The starting design is a 113-residue nanobody directed at the flagellar protein FliT from an unclassified Mariprofundus, and it sits against a largely helical surface of that target. The target sequence may represent just one domain of the protein.

Target: MKTSPDAVQDQISGCLKALDGLNRCIRGRNWAKLGERDRALNSAMNQLQISVEKLPNLDDNLISQLQSLNLQFRRTQRKLSSLIRAAESDIASLEKGMRKVAMIREALDG

Starting nanobody: DVQLQASGGGSVQAGGSLRLSCVASQNVLDIVLMGWYRQVPGSQRERVALILVAIPSYAGSVEGRFTISRDNAKNSIYLQMNNLKPEDSAVYYCRAYSRGSYWGQGTQVTVSS

Co-folded model of the target and the binder:
Amino acid sequence: MKTSPDAVQDQISGCLKALDGLNRCIRGRNWAKLGERDRALNSAMNQLQISVEKLPNLDDNLISQLQSLNLQFRRTQRKLSSLIRAAESDIASLEKGMRKVAMIREALDG
Amino acid sequence: DVQLQASGGGSVQAGGSLRLSCVASQNVLDIVLMGWYRQVPGSQRERVALILVAIPSYAGSVEGRFTISRDNAKNSIYLQMNNLKPEDSAVYYCRAYSRGSYWGQGTQVTVSS
Repeated sequence: MKTSPDAVQDQISGCLKALDGLNRCIRGRNWAKLGERDRALNSAMNQLQISVEKLPNLDDNLISQLQSLNLQFRRTQRKLSSLIRAAESDIASLEKGMRKVAMIREALDG
Repeated sequence: DVQLQASGGGSVQAGGSLRLSCVASQNVLDIVLMGWYRQVPGSQRERVALILVAIPSYAGSVEGRFTISRDNAKNSIYLQMNNLKPEDSAVYYCRAYSRGSYWGQGTQVTVSS
């Protein structure tokens, strides 16, 4: 099936929906669904790349939509990275606290 | 218009590595889709790697061995080619897709047995 500008616009809409889903997971700290939503976004973006390559030309409207999608995607990825780094820092703090508790317990038992 | 200048080709032994560079005349962030293609004499240009955003995609024959990346500070994209095989020998072209499709000059990659 040949790719058309209308098909690419539908795919952009799908990517935006996937981005919204991932952004809601990030805001809600929904760790259980983050992986699923990230994979859905990546799959949608990959299909979009293939379709855009097959178009003979991109009009200014499609270029503007793709540029906007690119900026939104990058913003979401930065938010996700920041969330993951914050969680890693919290885990490190807990592990440090657990080591301190273990040392105190050892000292008390000795 | 976007002007592209590709470099980094050369001759290497099988199993070796090369890194191709493509410098764009315009801000890479304003370019929607970029990629690398290759062509052997008597064949059509074939897609090697694409990058639309931060998500790369690769032809199956190079997956795991080649990596496409983008450096906004240098207005460039790269193709890191590892574990090269004689069948990777070709002229490599970078492509940028914005209002139209723009091609760089080819850079020859030759992999000896």

The structures and all effects on binding described here come from computation, so they are presumably reasonable estimates but have not been measured. Residues are numbered sequentially along each chain, without an antibody numbering scheme.

The nanobody's CDR2 lies along the target's helices, touching M45, L48, Q49, E53, N70 and F73. Its framework residues Y37 and R47 meet the target's E53 through a hydrogen bond and a salt bridge, respectively. CDR1 rests on the target's Q49, V52, E53 and L66, while CDR3 reaches the loop around L58 and the nearby D60. Each variant is made from, and compared with, the baseline, meaning the best design so far.

The first variant carries S57N in CDR2, where the serine only grazes the target's N46 and Q49. Its rank is essentially unchanged. The longer asparagine hydrogen-bonds to the target's N46, and the binder's I55 now touches the target's N42. The new bond may do little more than replace bonds to water, and the baseline keeps its serine.

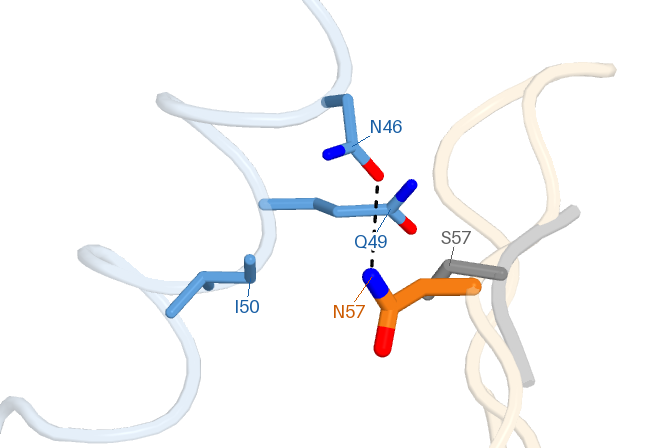
S57N beside the target's N46, Q49 and I50, with the old side chain in gray, the new one in orange and target residues in blue. Only one of the repeated predictions is pictured each time, with dashes for its possible hydrogen bonds; the text follows the consensus of the predictions, so the two can differ.

In CDR1, L33 rests against the target's Q49, V52 and E53, and L33F replaces it with an aromatic ring. The variant is predicted to bind worse. No reliable placement emerges, so its contacts cannot be read, but a rigid ring may fit poorly in the space that leucine occupies.

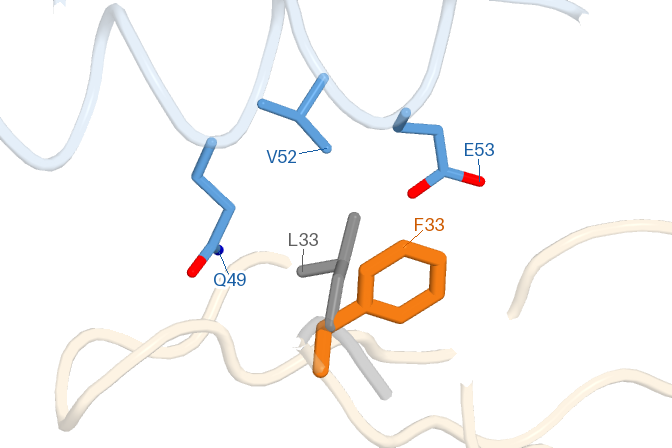
L33F with the target's Q49, V52 and E53.

Y97E alters a CDR3 tyrosine that packs against the target's V52 and L58 and hydrogen-bonds to the target backbone at L55 and N57. This variant ranks lower, and its position on the target is uncertain. Glutamate probably suffers from bringing a negative charge to a nonpolar patch, close to the target's acidic E53.

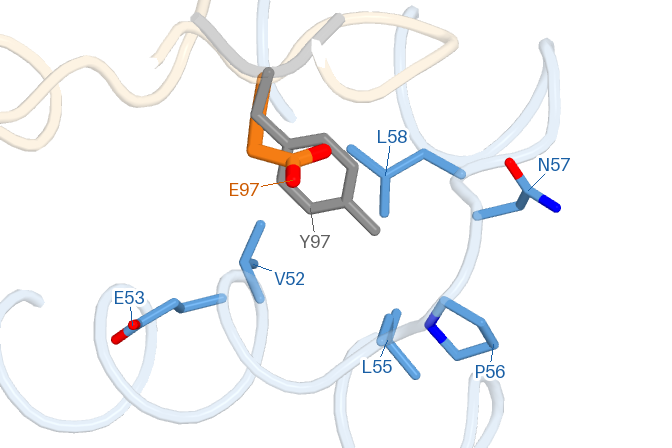
Y97E overlaid on the baseline pose, with the target's V52, E53 and L55 through L58.

Also in CDR3, R95 makes only glancing contact with the target's E53. The mutation R95N is predicted to weaken binding, leaving no dependable model of the complex. So faint a contact hardly explains the loss, although a positive charge can favor an acidic neighbor without touching it closely.

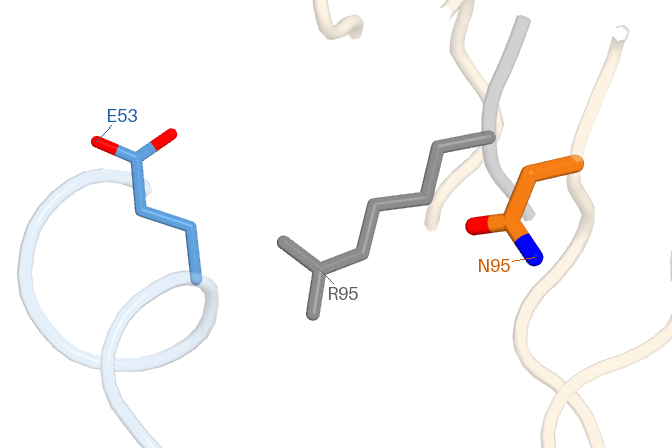
R95N near the target's E53.

The binder's L52, in CDR2, packs against the target's L48 and Q49 and makes a backbone hydrogen bond to Q49. With L52S, the design ranks level with the baseline. Serine gives up the L48 contact but stays against Q49, keeping the backbone bond and adding another hydrogen bond, while the binder's V53 reaches the target's R74. Polar contact seems to offset the lost packing, and the mutation is not carried forward.

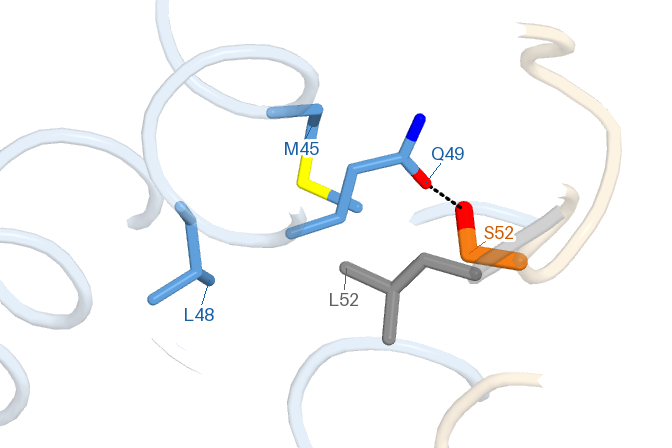
L52S with the target's M45, L48 and Q49.

R95Y puts a tyrosine in place of the arginine that brushes the target's E53. The result ranks lower and has no well-defined binding mode. Tyrosine is large and can donate a hydrogen bond, so these properties alone appear insufficient here. Like asparagine, it lacks the positive charge.

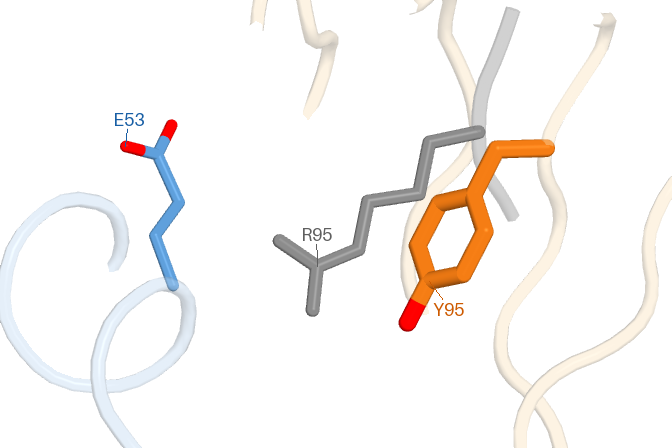
R95Y near the target's E53.

At the start of CDR2, L50 lies against the target's E53, and L50I exchanges it for its isomer. Binding is predicted to be worse, with the nanobody's placement unresolved. Since size and hydrophobicity are conserved, shape is the likely cause: isoleucine branches closer to the backbone and may not fit the same space.

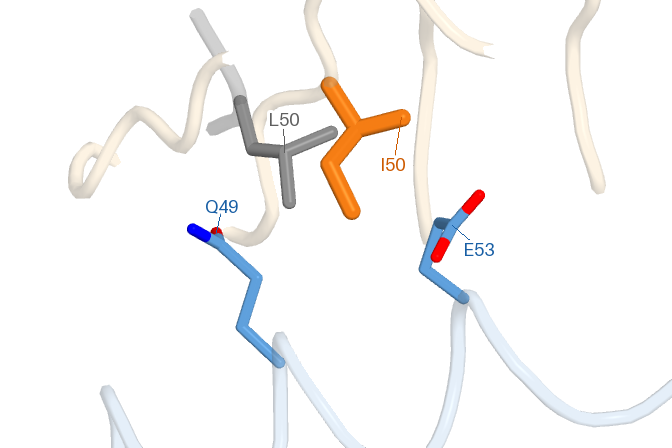
L50I with the target's Q49 and E53.

L33W returns to the CDR1 leucine that touches the target's Q49, V52 and E53, this time introducing tryptophan. It ranks below the baseline, and no convincing complex is found. Together with the phenylalanine result, this suggests that the position has little room for an aromatic ring.

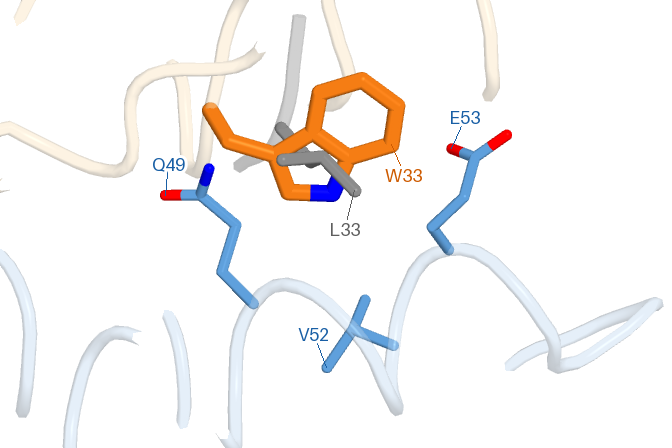
L33W with the target's Q49, V52 and E53.

In CDR2, I55 packs against the target's M45 and F73, and its backbone hydrogen-bonds to the target's Q49. The mutation I55W is predicted to strengthen binding. Tryptophan preserves these interactions, extends to the target's N42 and hydrogen-bonds to N46, although the binder's L52 loses its backbone bond to Q49. An indole plausibly suits this site because it offers a broad nonpolar face to methionine and phenylalanine and an NH group to the polar rim. This variant becomes the baseline.

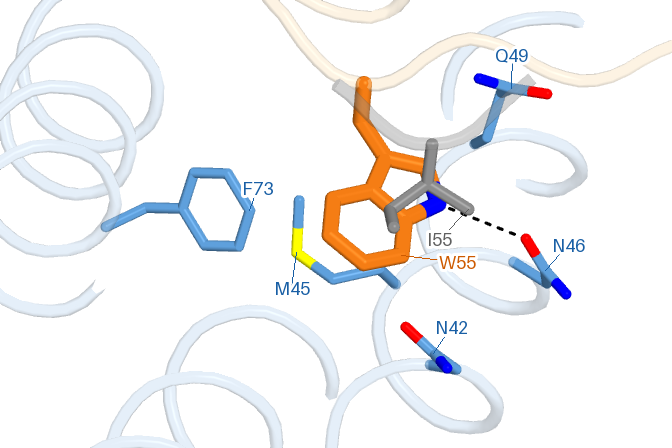
I55W among the target's N42, M45, N46, Q49 and F73.

W55Q then substitutes glutamine for the tryptophan that spans the target's N42, M45 and F73 and bonds to N46 and Q49. The variant ranks lower, with no trustworthy pose. Glutamine can form hydrogen bonds but offers little nonpolar surface, which suggests that covering the target's M45 and F73 is an important part of this position's role.

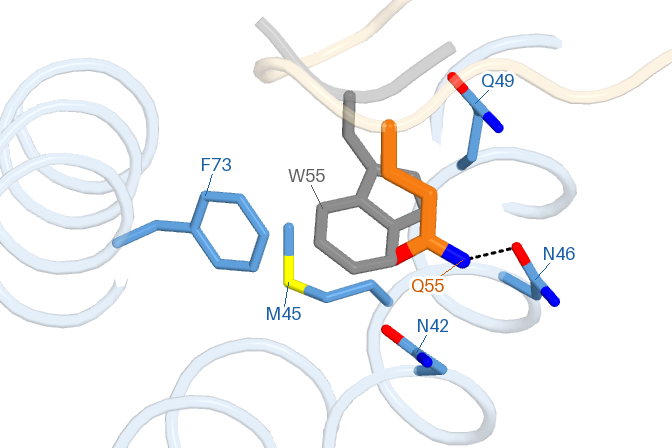
W55Q among the target's N42, M45, N46, Q49 and F73.

The binder's V53, in CDR2, rests on the target's N70, and V53L lengthens it by a carbon. This design ranks higher. Leucine retains N70 and reaches the target's L66 and Q67. Elsewhere, the binder's V32 gains contact with the target's L58, and its L33 loses contact with the target's V52. The extra reach probably covers more of the helix, including the nonpolar L66. The baseline now carries I55W and V53L.

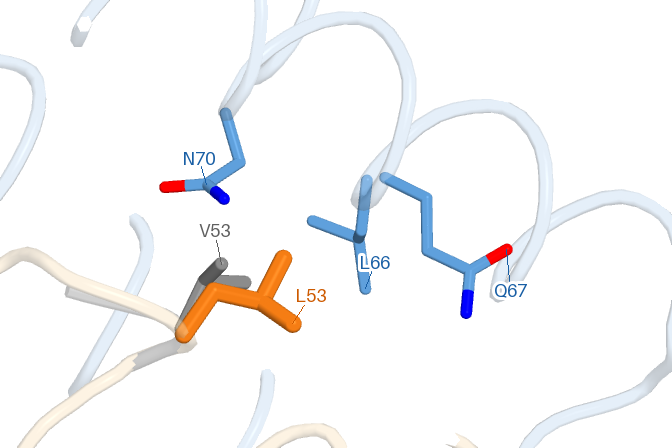
V53L with the target's L66, Q67 and N70.

The next variant combines A54T and R99W. In the baseline, A54 of CDR2 makes a backbone hydrogen bond to the target's N70, while R99 of CDR3 forms a salt bridge with the target's D60 and leans on I63. The pair is predicted to bind much worse, and the pose becomes uncertain. Tryptophan cannot form the salt bridge, and threonine may crowd a close backbone approach, but the two effects cannot be separated.

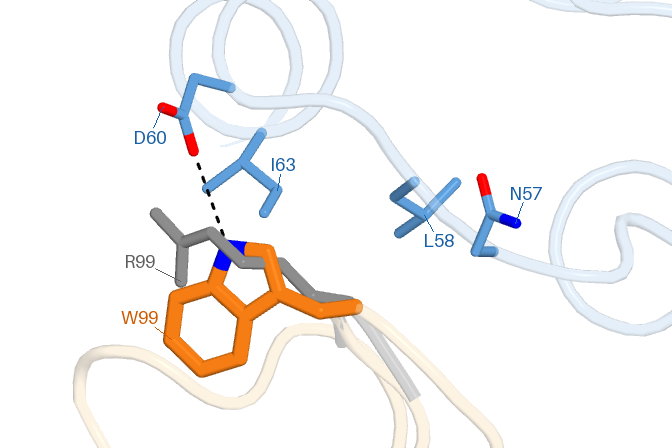
R99W with the target's N57, L58, D60 and I63.

L33P and I51F are also made together. At this stage the binder's L33 packs against the target's E53, and I51 of CDR2 scarcely reaches the target's Q49. The variant ranks far lower and finds no clear position on the target. Proline could distort CDR1, or phenylalanine could disturb the packing beneath CDR2, and either or both may be responsible.

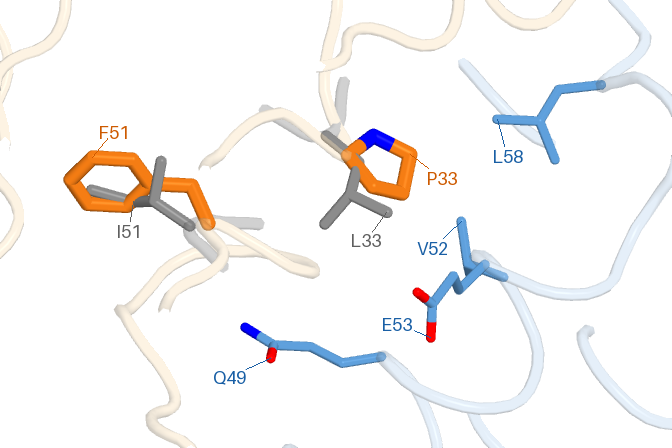
L33P and I51F overlaid on the baseline pose, with the target's Q49, V52, E53 and L58.

In the current baseline, R95 forms a salt bridge with the target's E53. R95K, which conserves the charge, leaves the rank about the same. Lysine has no persistent contact with the target. The binder's Y97 shifts from the target's V52 to E53 and loses its bond to the L55 backbone, while the binder's L33 regains the target's V52 and V32 lets go of L58. A long, positive side chain thus seems sufficient even without a fixed salt bridge. The baseline retains arginine.

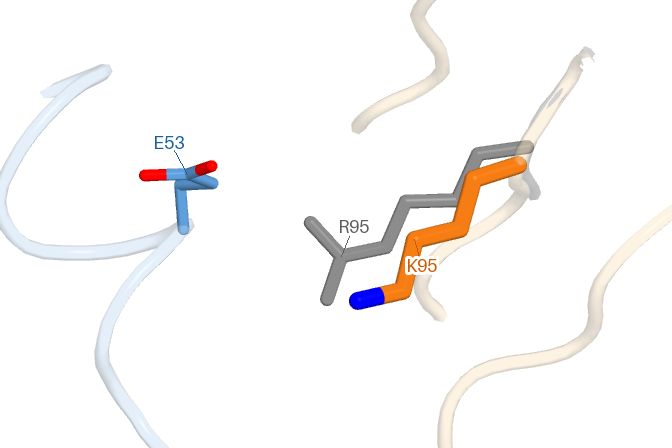
R95K near the target's E53.

L52N places an amide where the binder's leucine packs against the target's L48 and Q49. It is predicted to weaken binding sharply, and no reliable pose remains. Polarity alone is an incomplete explanation, because serine was tolerated in the starting design. Asparagine may be unable to satisfy its larger polar group here, or the altered CDR2 may be less accommodating.

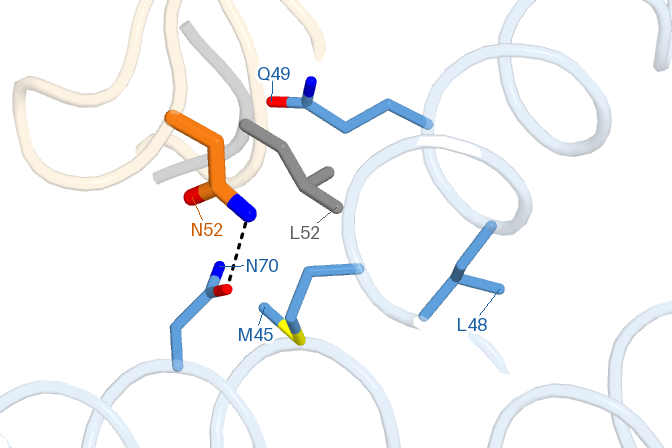
L52N with the target's M45, L48, Q49 and N70.

R95N is now made in a baseline whose arginine is salt-bridged to the target's E53. The variant ranks far lower, with its binding mode undetermined. Across the substitutions at this position, only lysine holds its rank, which points to charge, perhaps together with length, as the property that matters.

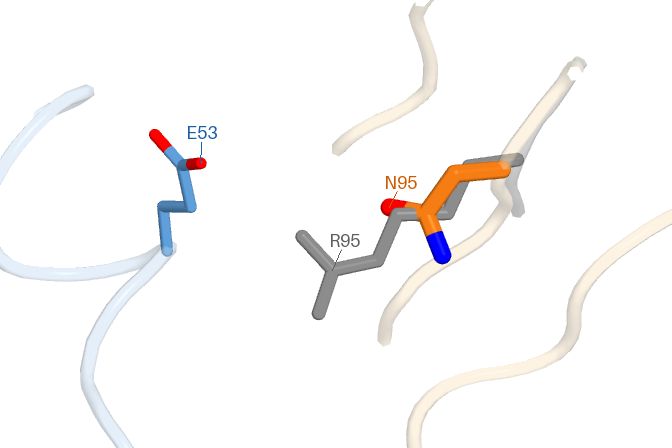
R95N near the target's E53.

In CDR1, V32 nestles against the target's L58, I63 and L66, and V32W greatly enlarges it. The design is predicted to bind far worse and cannot be placed with confidence. Although the surroundings are hydrophobic, valine may already fill the available space, leaving an indole to push the surfaces apart.

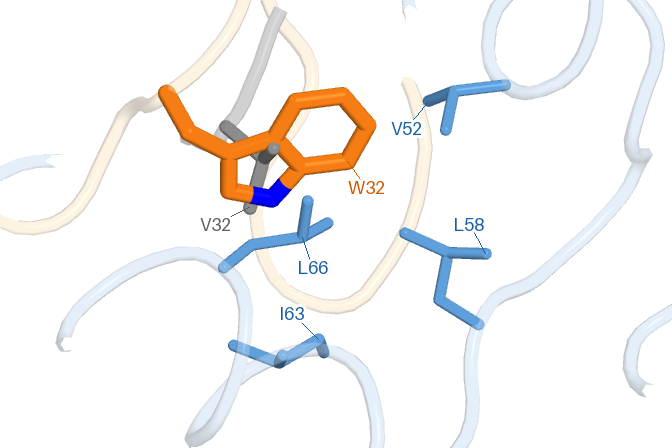
V32W with the target's V52, L58, I63 and L66.

Another variant pairs L50F with R99S. The binder's L50 currently packs against the target's Q49, while R99 pairs with the target's D60 and touches I63. The combination ranks much lower, without a dependable pose. A ring may crowd position 50, and serine has neither the charge nor the reach of arginine, but neither mutation is tested alone.

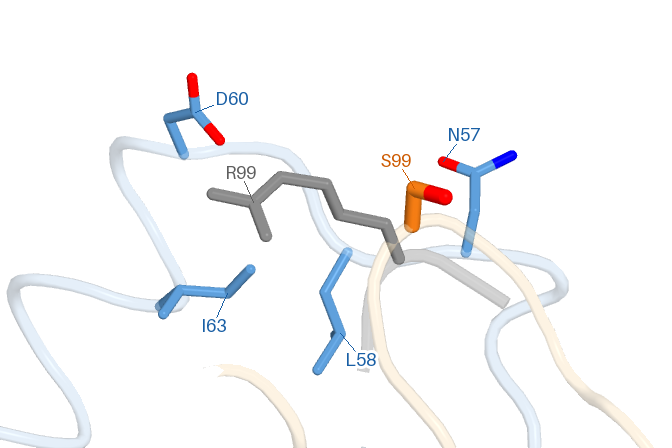
R99S with the target's N57, L58, D60 and I63.

L52F and Y97I change CDR2 and CDR3 together. The binder's L52 touches the target's L48 and Q49, while Y97 packs against the target's V52, N57 and L58 and hydrogen-bonds to the target backbone at L55 and N57. This variant is predicted to bind far better. Phenylalanine keeps L48 and Q49 and adds the target's M45, V52 and L66, whereas isoleucine retains only the target's V52.

Neighboring contacts shift too. The binder's L53 reaches the target's L69, A54 meets F73, and W55 hydrogen-bonds to N42. Meanwhile, the binder's V32 loses the target's L58 and I63, and L33 loses E53. The ring plausibly fills a hydrophobic groove between helices, and the smaller residue at 97 may let the nanobody settle into it, but the gain belongs to the pair. Both mutations enter the baseline.

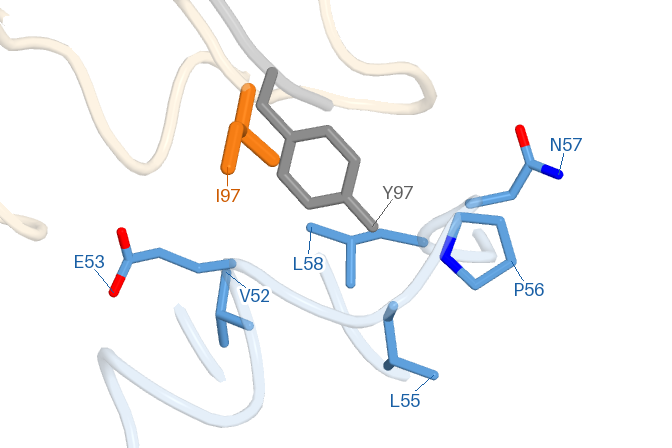
Y97I with the target's V52, E53 and L55 through L58.

The best design overall therefore carries L52F, V53L, I55W and Y97I. It ranks far higher than the starting nanobody, and its interface is predicted with confidence.

Final nanobody: DVQLQASGGGSVQAGGSLRLSCVASQNVLDIVLMGWYRQVPGSQRERVALIFLAWPSYAGSVEGRFTISRDNAKNSIYLQMNNLKPEDSAVYYCRAISRGSYWGQGTQVTVSS

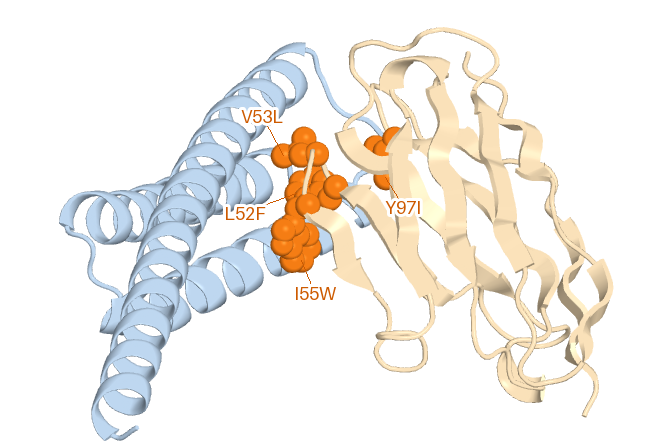
The whole final complex, with the target in pale blue, the nanobody in pale orange and side chains that differ from the start as orange spheres.

For this target, the predictions favor a CDR2 that covers the nonpolar surface of the helices. Phenylalanine at binder position 52, as tested alongside isoleucine at 97, lies among the target's M45, L48, V52 and L66. Leucine at 53 reaches the target's L66, L69 and N70, and alanine at 54 sits against F73 and R74 while its backbone bonds to N70. Tryptophan at 55 covers the target's M45 and F73 and hydrogen-bonds to the neighboring N42.

Around this core, the predictions favor partners for the target's acidic residues. The binder's Y37 and R47 engage E53, with arginine or lysine nearby at position 95. The binder's R99 pairs with the target's D60 and makes a backbone hydrogen bond to L58, although its importance is inferred only from its contacts and from double mutations. Position 97 appears to suit a side chain that can pack on the target's V52, and its hydrogen bonds to the target loop are dispensable in the final design.

The predictions disfavor aromatic bulk at binder positions 32 and 33 and isoleucine at 50, where the original valine and leucines are preferred. They also disfavor asparagine at 52, glutamine at 55, glutamate at 97 and the loss of positive charge at 95. Larger side chains appear useful where they can reach more of the target's hydrophobic surface, and costly where the fit is already close.